The target is the putative catalytic core domain-containing protein of the MazG NTP pyrophosphohydrolase type from Clostridium butyricum.

Target sequence: MGFEFKKNDLEIKIAGNVFPIDYNEDFQNRCLEFSKKTMAMAEEIGNSSNDAEAVSKTCKYCKEATNTLLGDEKASEKIFANRQEKLTDCIDVISYIFEEVERYKNTEVNKIKNFAKKHTNSNNPQNRQQKRYGKKNR

Starting nanobody, numbered sequentially along the chain: DVQLQESGGGLVQAGGSLRLSCAASGSIRGFLRIGWWRQAPGKEREFVARIDLFGGTELADSVKGRFTISIDSAENTLALQMNRLKPEDTAVYYCFALADRRYWGQGTQVTVSS

Here is the predicted structure of the unmutated complex.
């Protein structure tokens, strides 16, 4: 049998949990929500003089951000089910999520580059002529 | 448990430059605040500079325009570039990180001769 559709674009695996992600407009909107809330938190924390309160607020924010990015309201609960939630752990989880998304994006960009190279080099004389004289995107 | 290790201290002439580095046992970008304090002989430890998790920076008024704080993610280090050094900058410089609690390095001596 031929082609099979994938269930999801990528799967992010954290602490024995699997979080399916589709790289679509909904996910991009969740990233925008994350960015807006992060900027607001950055301003609040930048002006805070109470270290303990700042740490507590940031940890709570990071757990909420994890849920938002993974599209699962219980994601942070699942991830930290059997461990104490340290700020550094929460930040590492968010960093890992973005690393996995970036890896996926780079893979998809490389597929497009390989397809374009294969089909523009051999089948289009105008593209071949332009590539010979151009220095851009060779 | 977080471990912080400073390097780059030394003796320099007034007007000169030094670059301090701080290595951390965990990811340098994982701290809510990371920065530098200093303590001159017979004085209280005083704030110098910090960078927060979100990239916000703060410098003490006495060093603004002369010192620059930055993170080198590739080396996993915090840096303090100190330019136009003055004798009053002479101190032990401590790396500082805030995570679950405050962590301090062992300190590195900076001596600025007139």
């Amino acid at each position: 049998m031929g082609f099979e559709f994938k269930k999801n674009d990528l799967e992010i695996k954290i602490a024995g949990n699997v979080f399916p992600i589709d790289y679509n407009e909904d996910f991009q909107n969740r990233c925008l929500e994350f960015s807006k809330k992060t900027m607001a938190m950055a301003e609040e924390i930048g002006n805070s003089s109470n270290d303990a309160e700042a740490v507590s607020k940031t940890c709570k924010y990071c757990k909420e951000a994890t849920n938002t990015l993974l599209g699962d309201e219980k994601a942070s609960e699942k991830i930290f089910a059997n461990r104490q939630e340290k700020l550094t752990d929460c930040i590492d989880v968010i960093s890992y999520i973005f690393e996995e998304v970036e890896r996926y994006k780079n893979t998809e960009v490389n597929k497009i580059k390989n397809f374009a190279k294969k089909h523009t080099n051999s089948n289009n004389p105008q593209n071949r002529q332009q590539k010979r004289y151009g220095k851009k995107n060779r | 448990d977080v471990q912080l290790q400073e390097s780059g201290g030394g003796l320099v002439q007034a007007g000169g430059s030094l670059r301090l580095s701080c290595a951390a046992s965990g990811s340098i970008r994982g701290f809510l605040r990371i920065g530098w304090w200093r303590q001159a002989p017979g004085k209280e430890r005083e704030f110098v500079a910090r960078i927060d998790l979100f990239g916000g920076t703060e410098l003490a008024d006495s060093v603004k325009g002369r010192f620059t704080i930055s993170i080198d993610s590739a080396e996993n280090t915090l840096a303090l570039q100190m330019n136009r050094l003055k004798p009053e900058d002479t101190a032990v410089y401590y790396c500082f990180a805030l995570a679950d609690r405050r962590y301090w390095g062992q300190g590195t001596q900076v001596t600025v001769s007139s």

All structures and binding outcomes here come from computation, and none has been measured.

Relative to the starting design, D52N+A99G is predicted to weaken the interaction. The binder's D52 in CDR2 only grazes target G46, and its A99 in CDR3 grazes target V55, L87 and T88. The variant has no reliable pose, which such marginal contacts do not explain.

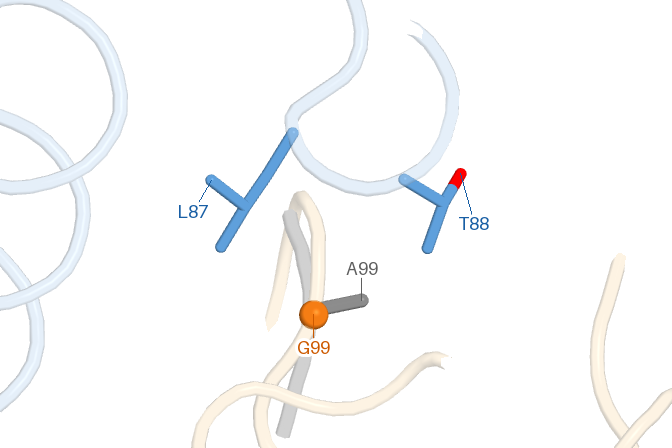
A99G near target L87 and T88, with the old side chain gray, the new one orange and target residues blue. These views use one predicted model apiece and draw its polar contacts as dashes; a bond that most other predictions lack is treated as absent in the text.

Predicted affinity following R33N+F54V decreases from the starting level. In CDR1, R33 forms a salt bridge with target D51 and hydrogen bonds to the backbone of I45 and S48. In CDR2, F54 lies against target T38, M41, A42 and I45. The swaps remove a charge and an aromatic ring, and either loss could be why the model cannot place the variant with confidence.

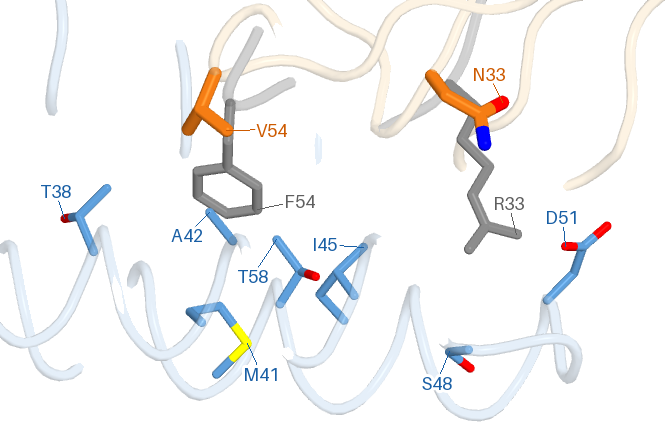
F54V+R33N laid onto the earlier pose, with target residues including M41, I45, S48 and D51.

D52T+L98V, compared with the starting design, is predicted to enhance affinity. Where D52 skimmed target G46, T52 packs against I45, a hydrophobic neighbor that plausibly suits threonine's methyl group better than a carboxylate. The shorter V98 in CDR3 keeps the contact with target D51 but gives up V55. Elsewhere, binder L53 gains target L87, binder F54 gains Y61 and I91, and binder L32 loses T58. Both swaps are carried forward into the working design.

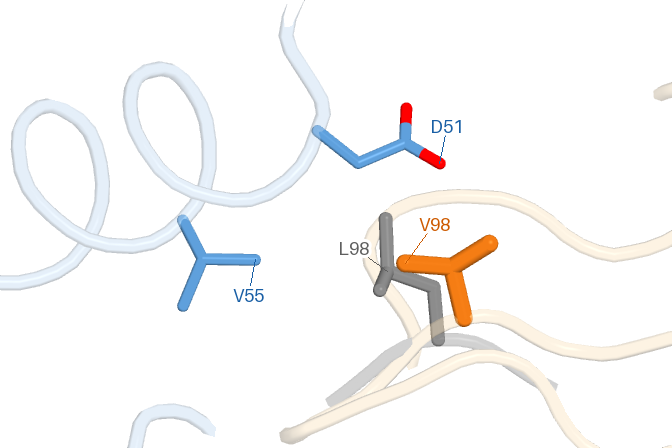
L98V beside target D51 and V55.

G30R+L32A, both in CDR1, makes the modelled interaction stronger than that of the working design. G30 hardly meets the target, whereas R30 rests on target T88 and forms a salt bridge with D92. A32 keeps leucine's contacts with target A54 and V55 and trades I45 for T58.

The pose shifts: binder R33 gains target A54 but loses its hydrogen bond to I45, L53 exchanges L87 for T58, and F54 leaves I91. The new charge pair and a closer fit around alanine may both contribute, and both swaps stay.

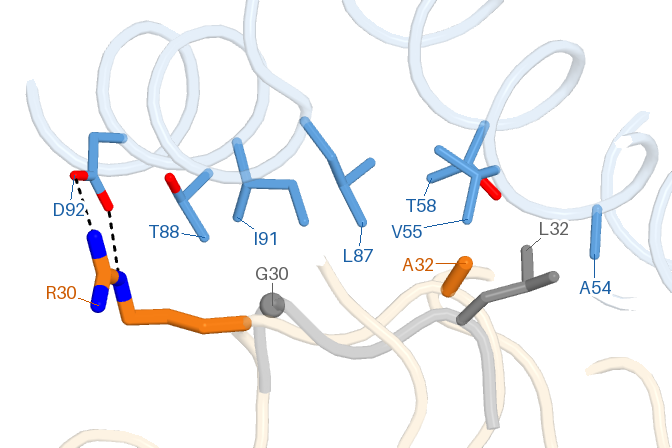
L32A+G30R with target residues including A54, V55, T58, T88 and D92.

With A32N+G56S, predicted affinity falls far below that of the working design. N32 hydrogen bonds to target T58 and the backbone of A54, but loses alanine's packing with V55. S56 in CDR2 has no lasting contact, where glycine brushed target A42. Binder R33 regains its bond to target I45 but loses A54 and the D51 salt bridge, and binder T52 leaves I45. The new hydrogen bonds apparently do not repay these losses.

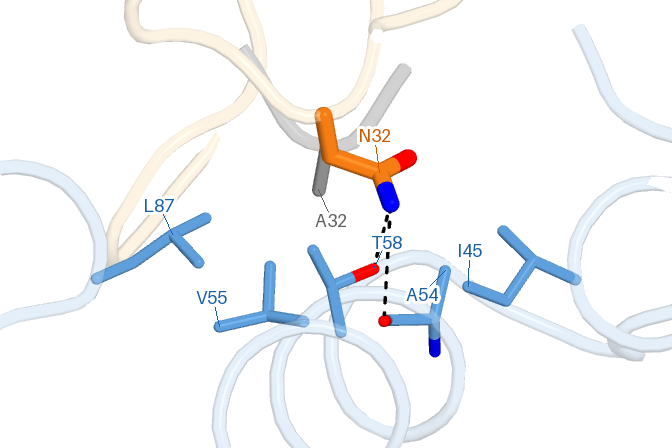
A32N among target I45, A54, V55, T58 and L87.

R30L+R50L is predicted to reduce affinity sharply against the working design. L30 retains neither the salt bridge with target D92 nor the contact with T88. In CDR2, R50 skimmed target G46, while L50 sits against T38 and A42 in a different pose. Losing the arginines may remove charges that help orient the binder.

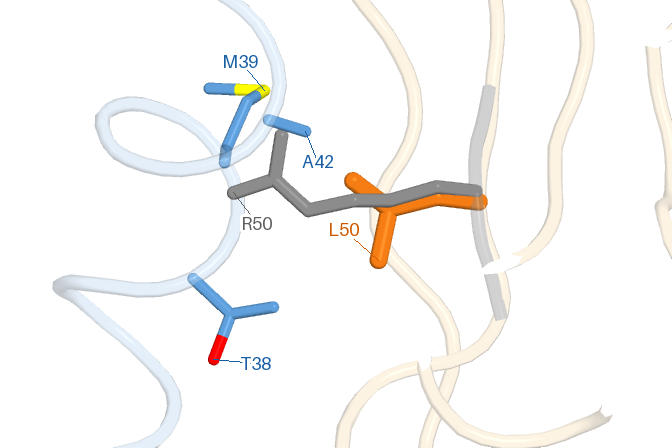
R50L near target T38, M39 and A42, with the old binder laid onto the new pose.

Relative to the working design, T52N+E58N strengthens the predicted interaction. Both positions are in CDR2. N52 still packs against target I45 and adds a hydrogen bond to the backbone of A42. Binder N58 lies against target G46 and bonds to its backbone, which glutamate only approached. Unlike a carboxylate, an amide can donate hydrogen bonds to backbone carbonyls, which probably suits this stretch of helix. Although binder A32 loses target A54, both swaps join the working design.

N52 was also in the first variant, so that decline may reflect A99G or the different surrounding residues.

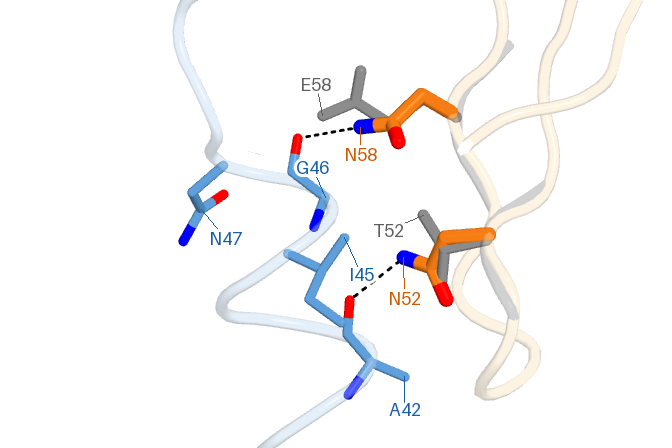
T52N+E58N beside target A42, I45, G46 and N47.

Computed affinity following R29L+A99G decreases relative to the working design. Before and after, binder position 29 in CDR1 only brushes target I91, and position 99 only brushes V55 and L87. The contacts offer no explanation, though glycine might loosen CDR3.

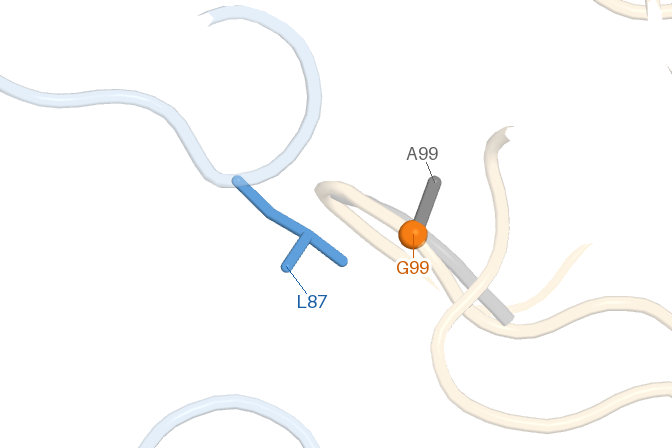
A99G near target L87.

R33S+I34L, compared with the working design, is expected to reduce affinity. R33 pairs with target D51, bonds to the backbone of S48 and lies along N50 and A54. The short, neutral serine holds none of these contacts. Binder position 34 makes no consistent contact with either side chain, so the missing arginine is the likelier cause.

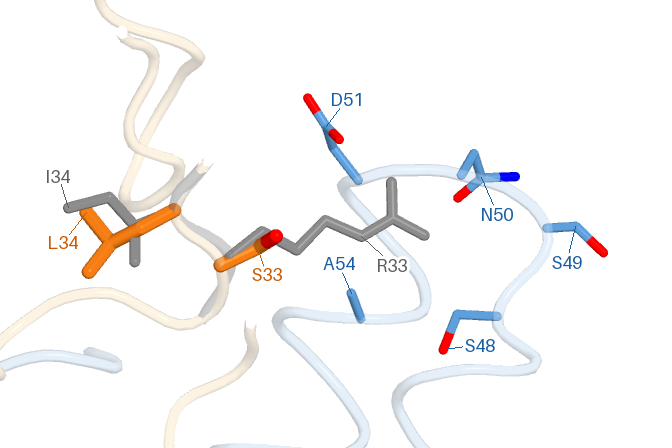
R33S+I34L with target S48, S49, N50, D51 and A54.

R30S+R33T makes the modelled interaction weaker than that of the working design. The salt bridges these arginines make with target D92 and D51 both disappear. S30 merely skirts target L87, T88 and I91, and T33 skirts A54. Binder N58 also loses its hydrogen bond to target G46. Small hydroxyl side chains seem to lack the reach and charge that these acidic sites favor.

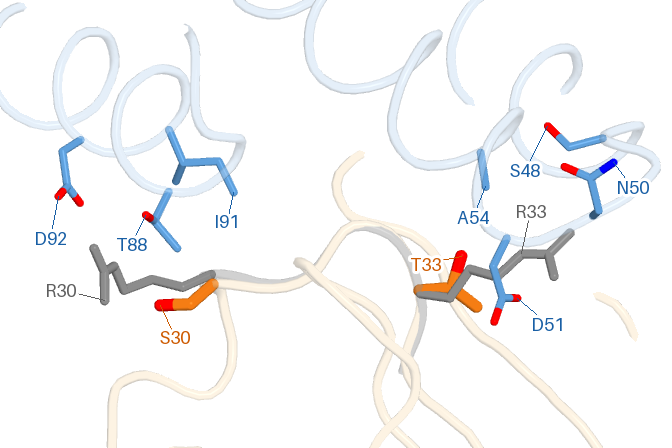
R33T+R30S with target residues including S48, D51, T88 and D92.

Following G55Q+A99T, predicted affinity drops steeply from that of the working design. Binder G55 in CDR2 grazes target A42, while Q55 finds no stable partner. T99, like alanine, stays at the fringe near target V55 and L87, now also near T88. Binder R33 recovers its bond to target I45, but A32 loses T58, and both N52 and F54 lose their hold on A42. Perhaps glycine permits a CDR2 turn that positions those two neighbors.

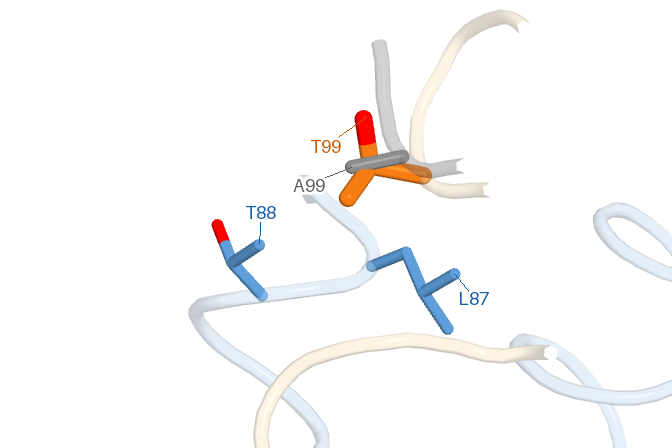
A99T near target L87 and T88.

R50G+N58F is predicted to reduce affinity greatly compared with the working design, in which both original residues hydrogen bond to the backbone of target G46. Glycine has no side chain to do this, and phenylalanine's ring has no donor. The binder adopts another pose, with F58 against target M39 and G50 out of steady contact. The polar attachment at target G46 may help set the orientation.

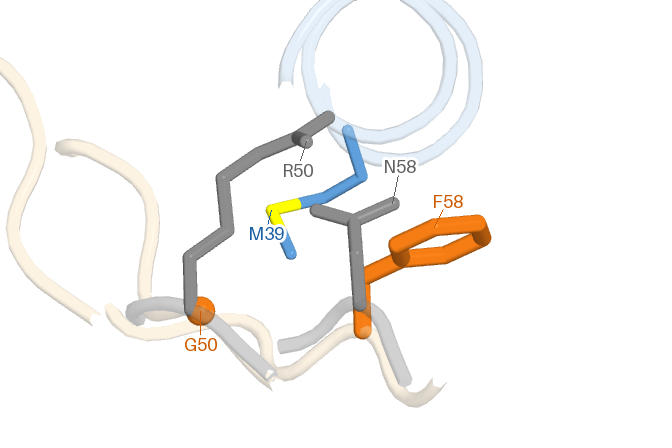
N58F+R50G near target M39, with the old binder laid onto the new pose.

Relative to the working design, F31P+V98L makes the predicted interaction much weaker. Binder F31 in CDR1 has only glancing contact with target I91, and V98 rests against D51. No dependable pose emerges for the variant. Leucine at 98 was compatible with the starting pose, so suspicion falls more on proline, which could distort the loop between R30 and R33, although neither swap is tested alone.

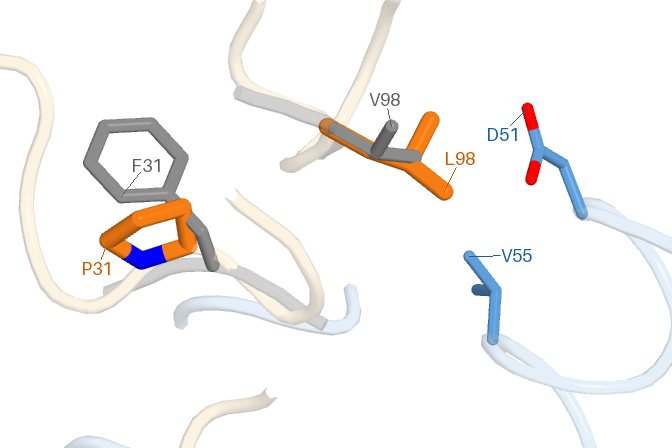
V98L+F31P with target D51 and V55.

Predicted affinity following A32I+L53H decreases greatly from that of the working design. A32 fits against target V55 and T58, and L53 against T58 and I91. With no trustworthy pose for the variant, the cause is uncertain. Branched isoleucine may crowd the helix, and the more polar histidine may be a poor match for target I91.

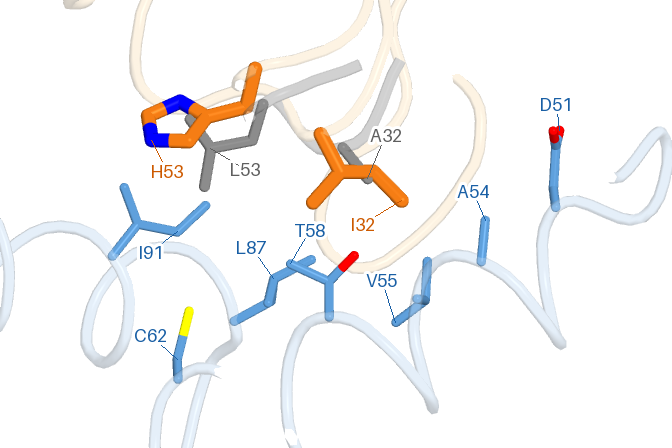
A32I+L53H with target residues including V55, T58, L87 and I91.

N52Q+G55R, compared with the working design, is predicted to reduce affinity severely, and the pose again becomes uncertain. N52 bonds to the backbone of target A42 and lies against I45, and glutamine's extra methylene could misplace that amide. Arginine replaces the binder glycine that skims A42. As with G55Q, a long side chain here may disturb the turn.

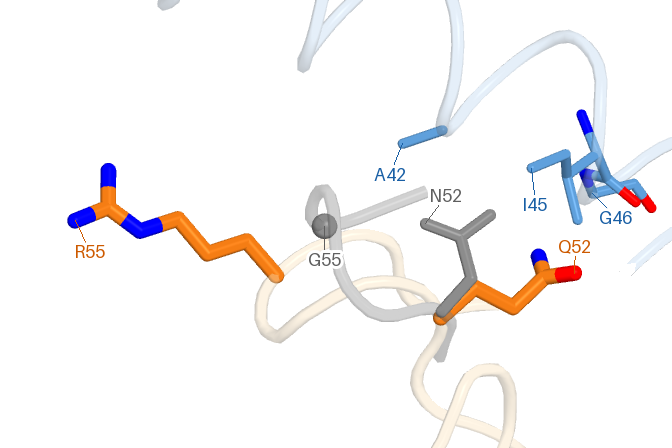
N52Q+G55R beside target A42, I45 and G46.

The best design overall carries G30R+L32A+D52N+E58N+L98V. It is predicted to bind far better than the starting nanobody, and its interface is modelled with confidence.

Final sequence: DVQLQESGGGLVQAGGSLRLSCAASGSIRRFARIGWWRQAPGKEREFVARINLFGGTNLADSVKGRFTISIDSAENTLALQMNRLKPEDTAVYYCFAVADRRYWGQGTQVTVSS

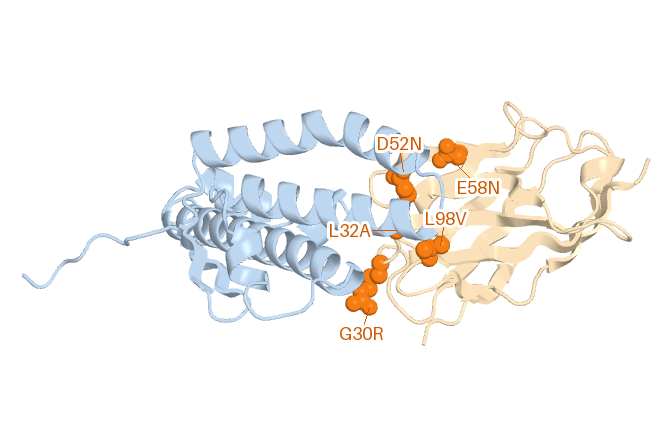
The whole final complex, with the target pale blue, the binder pale orange and side chains that differ from the start as orange spheres.

The predictions favor a binder that meets this target's acidic residues with long, positively charged side chains: R30 for target D92, and R33 with R102 for target D51. Between these sites they favor compact nonpolar packing, with A32 against target V55 and T58, L53 against T58 and I91, and V98 beside D51. The binder's aromatic F54 covers target F34, A42, I45 and Y61. The target's backbone calls for hydrogen bond donors, supplied by N52 at A42 and by R50 and N58 at G46.

Because every variant combines two swaps, preferences at single positions remain inferences. With that limit, the predictions argue against replacing the binder's arginines at 30, 33 and 50 with neutral residues, placing a larger or polar side chain at 32, or removing the donor at 58. They also favor leaving F31, G55, G56 and A99 alone, since these may shape the loops even though they scarcely meet the target.